# Designing a minibinder for a Streptomyces AsnC-family transcriptional regulator

Target sequence: MAERVHVSRANAYARINRLVEDGVIRGFGARVDHERAGQGASAYITLKIVQNSWRTVREQLQALPGATHIALVSGDFDVLLLVHTPDNRALRELVLTRIQAIPEVLSTRTLLVFEETDLGPRPDRPAELA

Starting binder: SNEIYLKANEEDPDSVYRVIDEVKRIFRELFGDLDFDLERDGNYYYLTSEKDDEELLIITEVEFHLEDDGIIEVRGVTDIKRN

The two are predicted to dock like this:
Amino acid sequence: MAERVHVSRANAYARINRLVEDGVIRGFGARVDHERAGQGASAYITLKIVQNSWRTVREQLQALPGATHIALVSGDFDVLLLVHTPDNRALRELVLTRIQAIPEVLSTRTLLVFEETDLGPRPDRPAELA
Amino acid sequence: SNEIYLKANEEDPDSVYRVIDEVKRIFRELFGDLDFDLERDGNYYYLTSEKDDEELLIITEVEFHLEDDGIIEVRGVTDIKRN
Repeated sequence: MAERVHVSRANAYARINRLVEDGVIRGFGARVDHERAGQGASAYITLKIVQNSWRTVREQLQALPGATHIALVSGDFDVLLLVHTPDNRALRELVLTRIQAIPEVLSTRTLLVFEETDLGPRPDRPAELA
Repeated sequence: SNEIYLKANEEDPDSVYRVIDEVKRIFRELFGDLDFDLERDGNYYYLTSEKDDEELLIITEVEFHLEDDGIIEVRGVTDIKRN
């Protein structure tokens, strides 16, 4: 028991450090209104998906109640999803049931959001507009 | 960074355990009936769980770092893979 827990703990360190080193979560502006308005629960979810399936997966993710941002990324995973739900039970339904029912989703990683700040749209501030 | 500052009082060691218990409750609400193991290494606390059933393998890993000013940094993930 203790030895197995120790090995699992070492694995946990490696996984957490990879996420931080990848910088995928760094720089996310949190939408404060969702949390302060009693929105309940939010999470970032990374997804690994079947090669060449992102358009199919994107369509299914767009249909999820509570999905508020979807990004296709480069790195150790393929898709970054942000969800906001009314409560933890609704988030659980998304994570354990709805997303896992998508055949092209191979694995997910859920990062619980404890606090977020929403900066909203920023005024365009270019040196030059394109 | 997704790091979240949760407050603890270094002069009250029970305060860090209240934060850990709250995070346990949240993760159980989100991912089901999880059995957690807790380890402490100095000012770091490591909460882990592995739930393996016929459909899903669910691994939860949460690190708590109690800083000198009483702020608790929490970093946690739950990985899910179909069996």

All structures here are computed rather than measured, so every effect on binding is a prediction.

## The N-terminal loop and helix 1

Do the binder mutations S1->W + G32->D leave predicted binding unchanged? In the starting design, loop residue S1 has no stable target contact, and loop residue G32 grazes target R92.

Result: No, predicted binding drops sharply. W1 lies against target F114, D32 forms a salt bridge with target R92, and the binder repositions. These favorable-looking contacts do not explain the loss, and the starting design remains the best design so far.

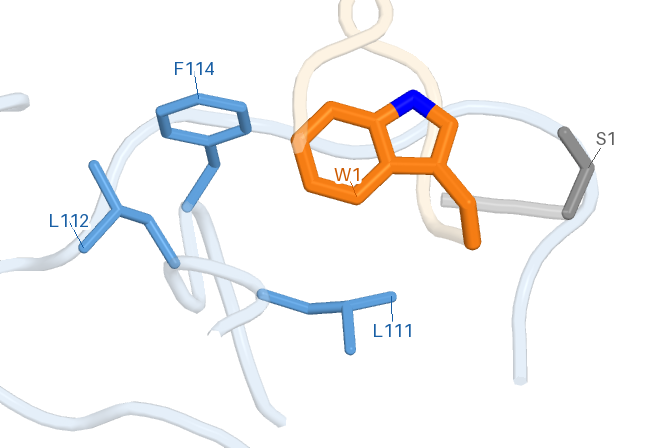
S1->W near target L111, L112 and F114, with the old side chain gray, the new one orange and target residues blue. Each close-up shows one of several predicted models, with close polar atoms joined by dashes; the text follows the consensus of the predictions, so the two can differ.

Would Y5->E + F27->Y be predicted to mature affinity? Loop residue Y5 has no lasting contact, while F27 in helix 1 rests on target L112.

Result: Yes, predicted affinity rises. Y27 keeps the L112 contact, and E5 brushes target A30. An aromatic ring seems to suit L112, but the contacts do not explain the gain. Both mutations are carried forward.

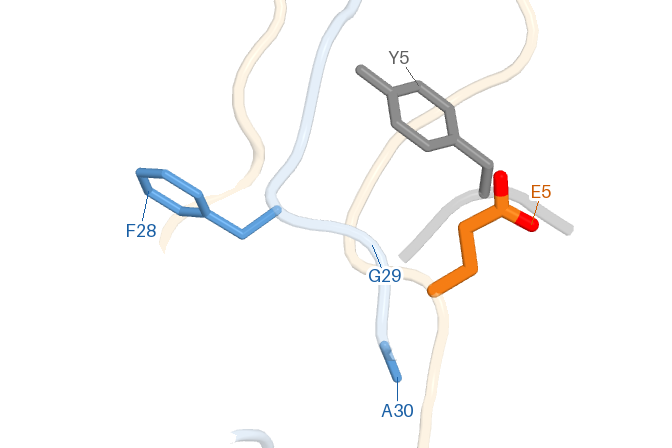
Y5->E near target F28, G29 and A30.

## Strand 4

How would modeled binding shift with I71->T + R82->F? Both sit in strand 4. I71 does not engage the target, while R82 hydrogen-bonds to the backbone of target Q100, I102, P103 and V105.

Result: It would likely weaken greatly. T71 stays clear, and F82 nestles against target I99, Q100, V105, S107 and T108. The binder moves, and its L56 and I80 lose target Q100. A phenyl ring cannot replace arginine's hydrogen bonds, a plausible reason for this candidate's rejection.

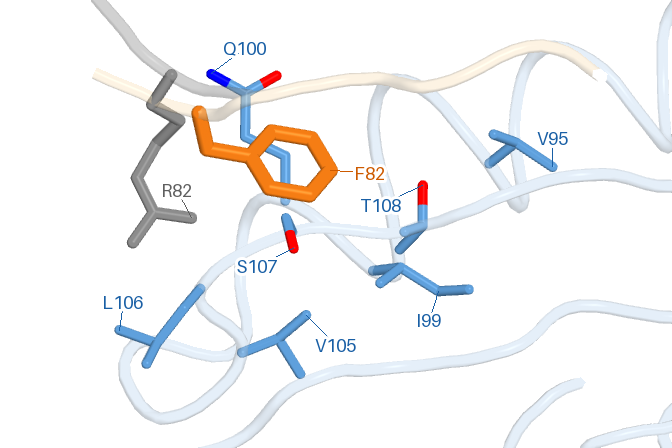
R82->F among target I99, Q100, V105, S107 and T108.

Does G76->V + R82->V leave predicted binding unchanged? G76 in strand 4 lightly touches target T110 and L111, and R82 makes the backbone bonds just described.

Result: No, predicted binding falls steeply, and the candidate is dropped. With no reliable model of the complex, its contacts are unknown. Valine also lacks arginine's hydrogen-bond donors, and crowding at position 76 may contribute.

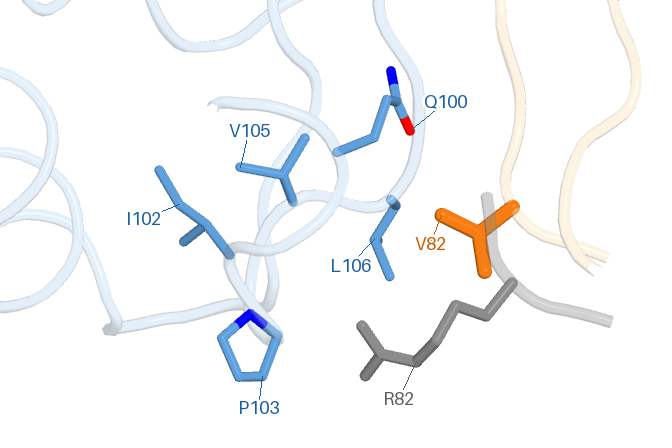
R82->V near target Q100, I102, P103 and V105.

## Around target N88 and F114

Would I4->Y + L30->K count as affinity-maturing in the model? Loop residue I4 leans on target F114, and L30 in helix 1 sits against target N88, L91 and L112.

Result: No, predicted affinity erodes badly, and the pair is discarded. The binder cannot be placed with confidence. A charge beside two target leucines may be costly, though the bulkier Y4 could also be responsible.

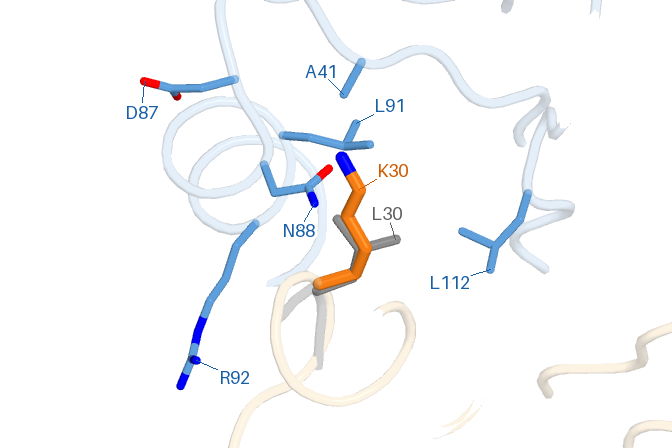
L30->K overlaid on the earlier binding position, near target N88, L91, R92 and L112.

How would predicted binding shift if the binder took on N2->Y + I4->V? In the best design so far, loop residue N2 hydrogen-bonds to target N88, and I4 contacts target F114.

Result: It would likely be much weaker, so neither mutation stays. V4 retains F114, but Y2 only skims target L112 and F114. The binder shifts, and its F31 leaves target V95. Losing the N88 bond is one possible cause.

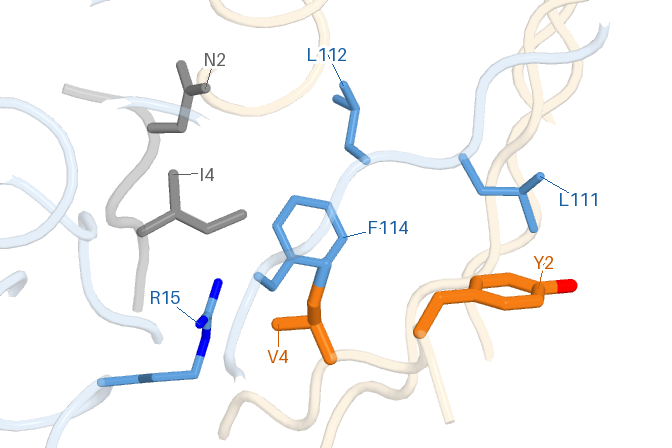
N2->Y + I4->V near target L111, L112 and F114.

Does I26->M + E29->L leave computed binding unchanged? In helix 1, I26 grazes target L112 and F114, while E29 touches and hydrogen-bonds to target N88.

Result: No, computed binding goes far down, and the candidate is set aside. In a shifted arrangement, M26 meets F114 and L29 makes a backbone hydrogen bond with target R92. Binder positions 2 and 29 both lose their bonds to N88, which the new contacts apparently cannot offset.

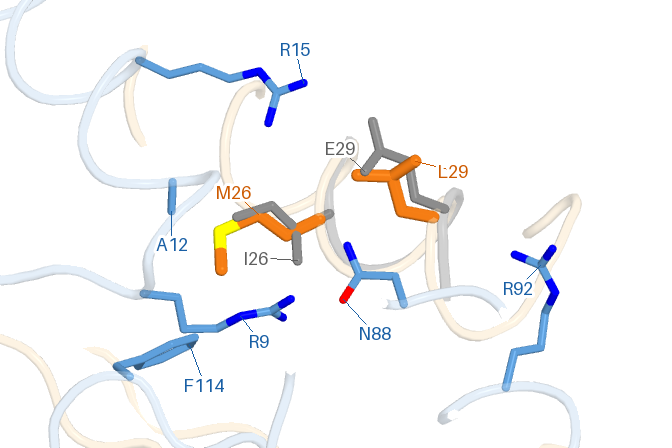
I26->M + E29->L near target N88, R92 and F114.

## The loops and neighboring positions

Would D68->P + I71->Y be expected to mature affinity? Neither loop residue D68 nor I71 in strand 4 has a stable target contact.

Result: No, predicted affinity stays about flat, and the pair is not adopted. The binder moves, but both new residues stay off the target. This tolerance hints that R82->F was the larger problem in the earlier I71->T candidate.

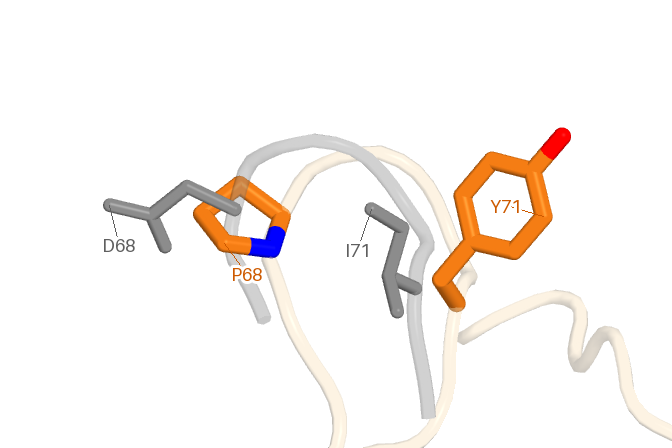
D68->P + I71->Y, with no target residue close enough to draw.

How would modeled binding respond to N2->G + E3->W? In the N-terminal loop, N2 bonds to target N88 and E3 touches target V32.

Result: It would likely weaken markedly, so the best design so far stands. G2 has no lasting contact, W3 only brushes target F114, and the repositioned binder loses the contact between its F31 and target V95. Again the loss accompanies removal of N2, suggesting that its polar side chain matters.

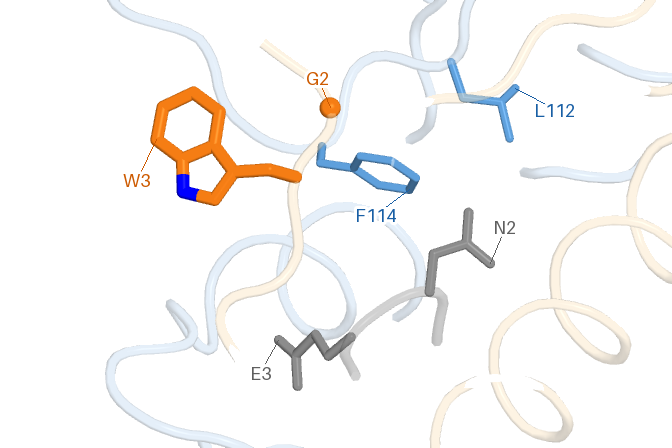
N2->G + E3->W near target L112 and F114.

Does I4->P + L30->V leave predicted binding unchanged? I4 rests on target F114, and L30 on target N88, L91 and L112.

Result: No, predicted binding goes up, and both mutations are kept. P4 and V30 preserve those contacts. As the binder resettles, its F31 gains target L112 and its L56 gains target L96. Unlike lysine, valine keeps position 30 nonpolar and may allow a closer fit, while proline may stiffen the loop. Their contributions cannot be separated.

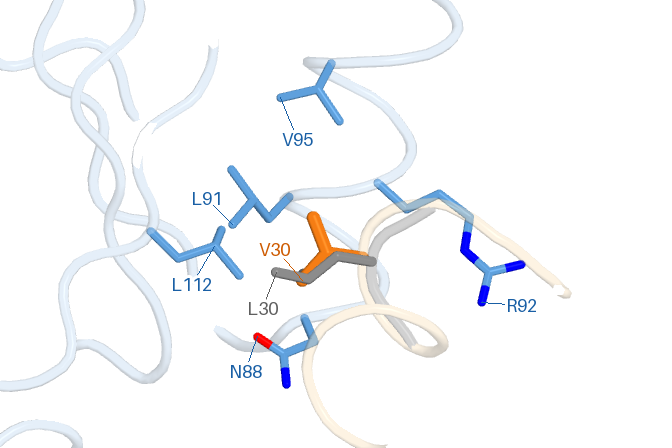
L30->V among target N88, L91, R92, V95 and L112.

Would D12->I + D21->W mature predicted affinity? Loop residue D12 and helix 1 residue D21 make no consistent target contact.

Result: No, predicted affinity hardly changes, and the candidate is not kept. Neither hydrophobic replacement engages the target. The binder shifts and its P4 loses target F114, so that contact may be dispensable.

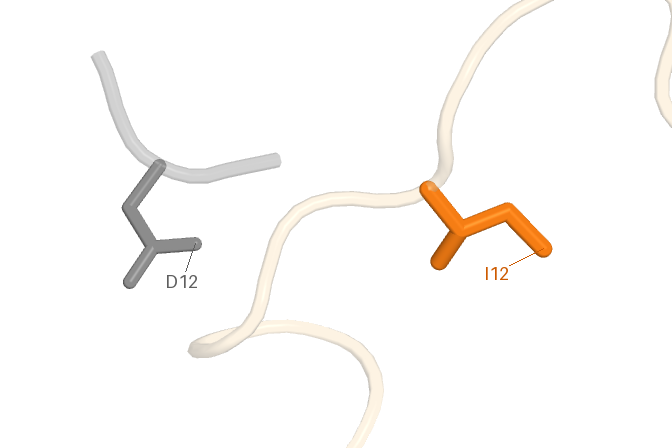
D12->I, with no target residue near enough to show.

## Helix 1, strand 4 and the N-terminal loop

How would predicted binding shift with F31->E + I80->Y? F31 in helix 1 lies against target V95, T110 and L112. I80 in strand 4 touches target Q100 and pairs backbone to backbone with target T108.

Result: It would likely weaken severely, and the pair is rejected. Y80 keeps the backbone pairing, contacts target V95, L96 and T108, and hydrogen-bonds to T110. E31 merely grazes L96, and the binder moves. Replacing a ring with a charge on this largely nonpolar patch probably costs more than Y80 supplies.

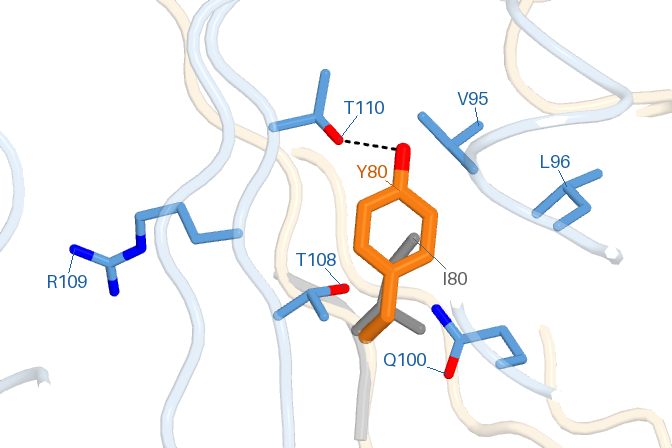
I80->Y near target V95, L96, T108 and T110.

Does E3->R + K51->L leave modeled binding unchanged? In the best design so far, neither loop residue E3 nor K51 in strand 2 has a persistent target contact.

Result: No, modeled binding goes up, and both mutations are carried forward. The binder shifts, with R3 lying against target E35 and L51 staying off the target. A positive charge may suit this acidic neighbor, although no salt bridge appears and an indirect effect of L51 remains possible.

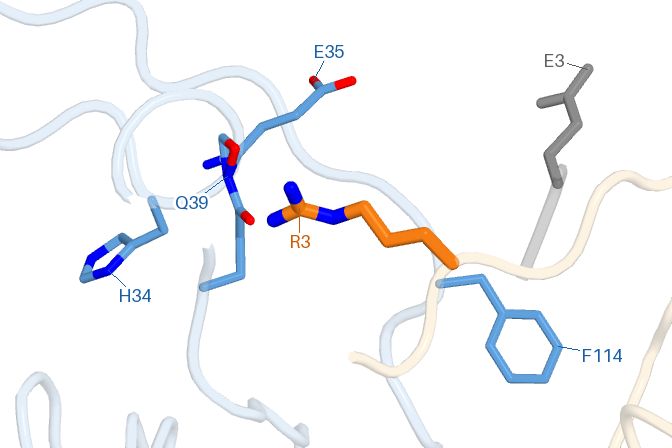
E3->R near target H34, E35, Q39 and F114.

Would E29->K + I80->R be affinity-maturing in the prediction? E29 bonds to target N88, while I80 contacts target Q100 and pairs with the target T108 backbone.

Result: No, predicted affinity erodes sharply, and the candidate is dropped. No trustworthy bound arrangement emerges. Like leucine, lysine cannot accept a side-chain hydrogen bond from N88, and R80 may fit poorly near target V95 and L96.

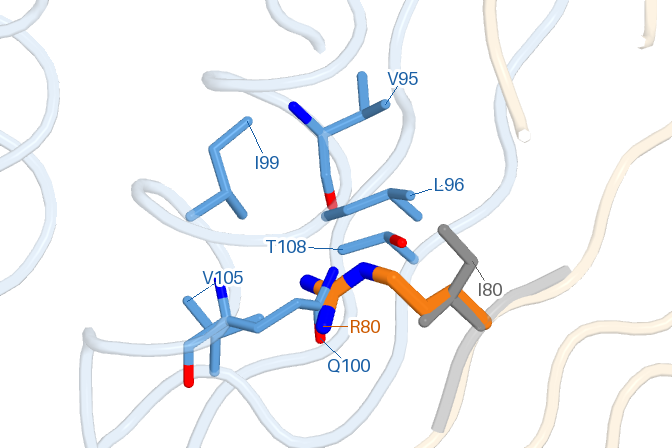
I80->R overlaid on the earlier binding position, near target V95, L96, Q100 and T108.

How would computed binding shift with R3->F + Y27->L? R3 contacts target E35, and Y27 rests on target L112.

Result: It would likely be far weaker, so neither mutation stays. F3 finds no stable partner, L27 scarcely reaches L112, and the displaced binder loses the bond from its N2 to target N88. The charge at 3, the ring at 27, or both may be needed.

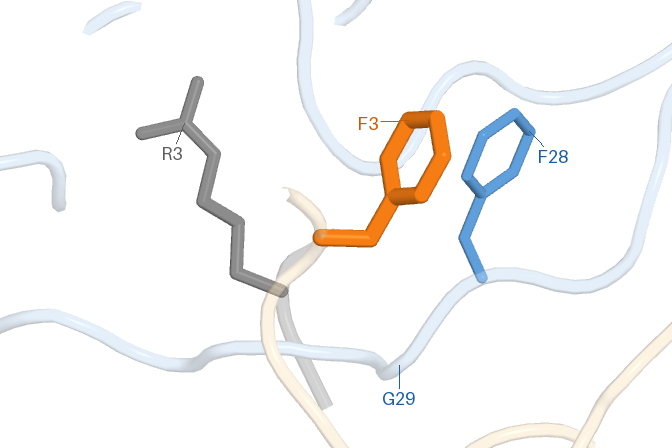
R3->F near target F28 and G29.

Does F31->Q + I80->Q leave predicted binding unchanged? F31 covers target V95, T110 and L112, while I80 touches target Q100 and pairs with target T108.

Result: No, predicted binding drops a long way, and the pair is discarded. Q80 keeps the backbone pairing and adds hydrogen bonds to T108 and T110, but loses Q100. Q31 only skims target V95, L96 and T110. Even uncharged polar groups seem poor substitutes for nonpolar packing here.

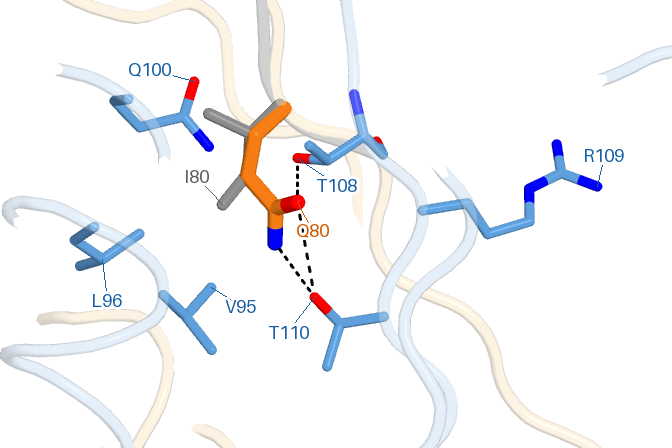
I80->Q near target Q100, T108 and T110.

## The whole interface

The best design overall carries E3->R + I4->P + Y5->E + F27->Y + L30->V + K51->L. It is predicted to bind far better than the starting design, with a confidently modeled interface.

Final binder: SNRPELKANEEDPDSVYRVIDEVKRIYREVFGDLDFDLERDGNYYYLTSELDDEELLIITEVEFHLEDDGIIEVRGVTDIKRN

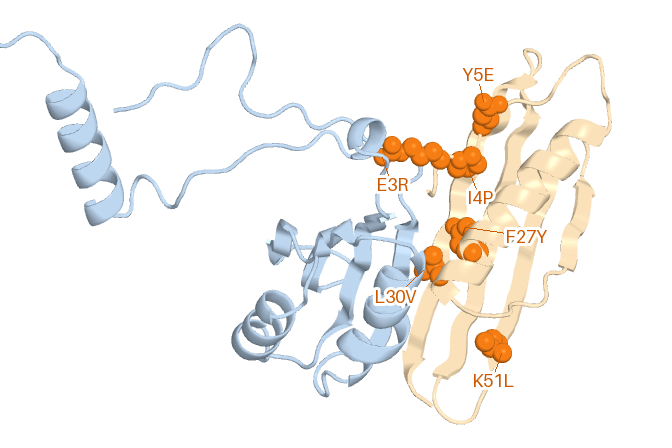
The final complex, with the target pale blue, the binder pale orange and side chains that differ from the start as orange spheres.

## What this target wants

The predictions favor a binder strand paired with the target's, joining the backbones of binder T78 and I80 to target T110 and T108. Binder D79 adds a salt bridge to target R109, and R82 hydrogen-bonds to the backbone of target Q100, P103 and V105.

Against target L91, V95 and L112, the models prefer aromatic rings at binder positions 27 and 31 and a compact nonpolar residue at 30. They also favor isoleucine at 80 beside target Q100, hydrogen-bonding N2 and E29 for target N88, arginine at 3 near target E35, and proline at 4 near target F114.

Because mutations came in pairs, these preferences are inferences. The predictions argue against lysine at 30, polar or charged replacements at 31 and 80, and giving up the hydrogen bonds of N2, E29 or R82, even in exchange for new contacts.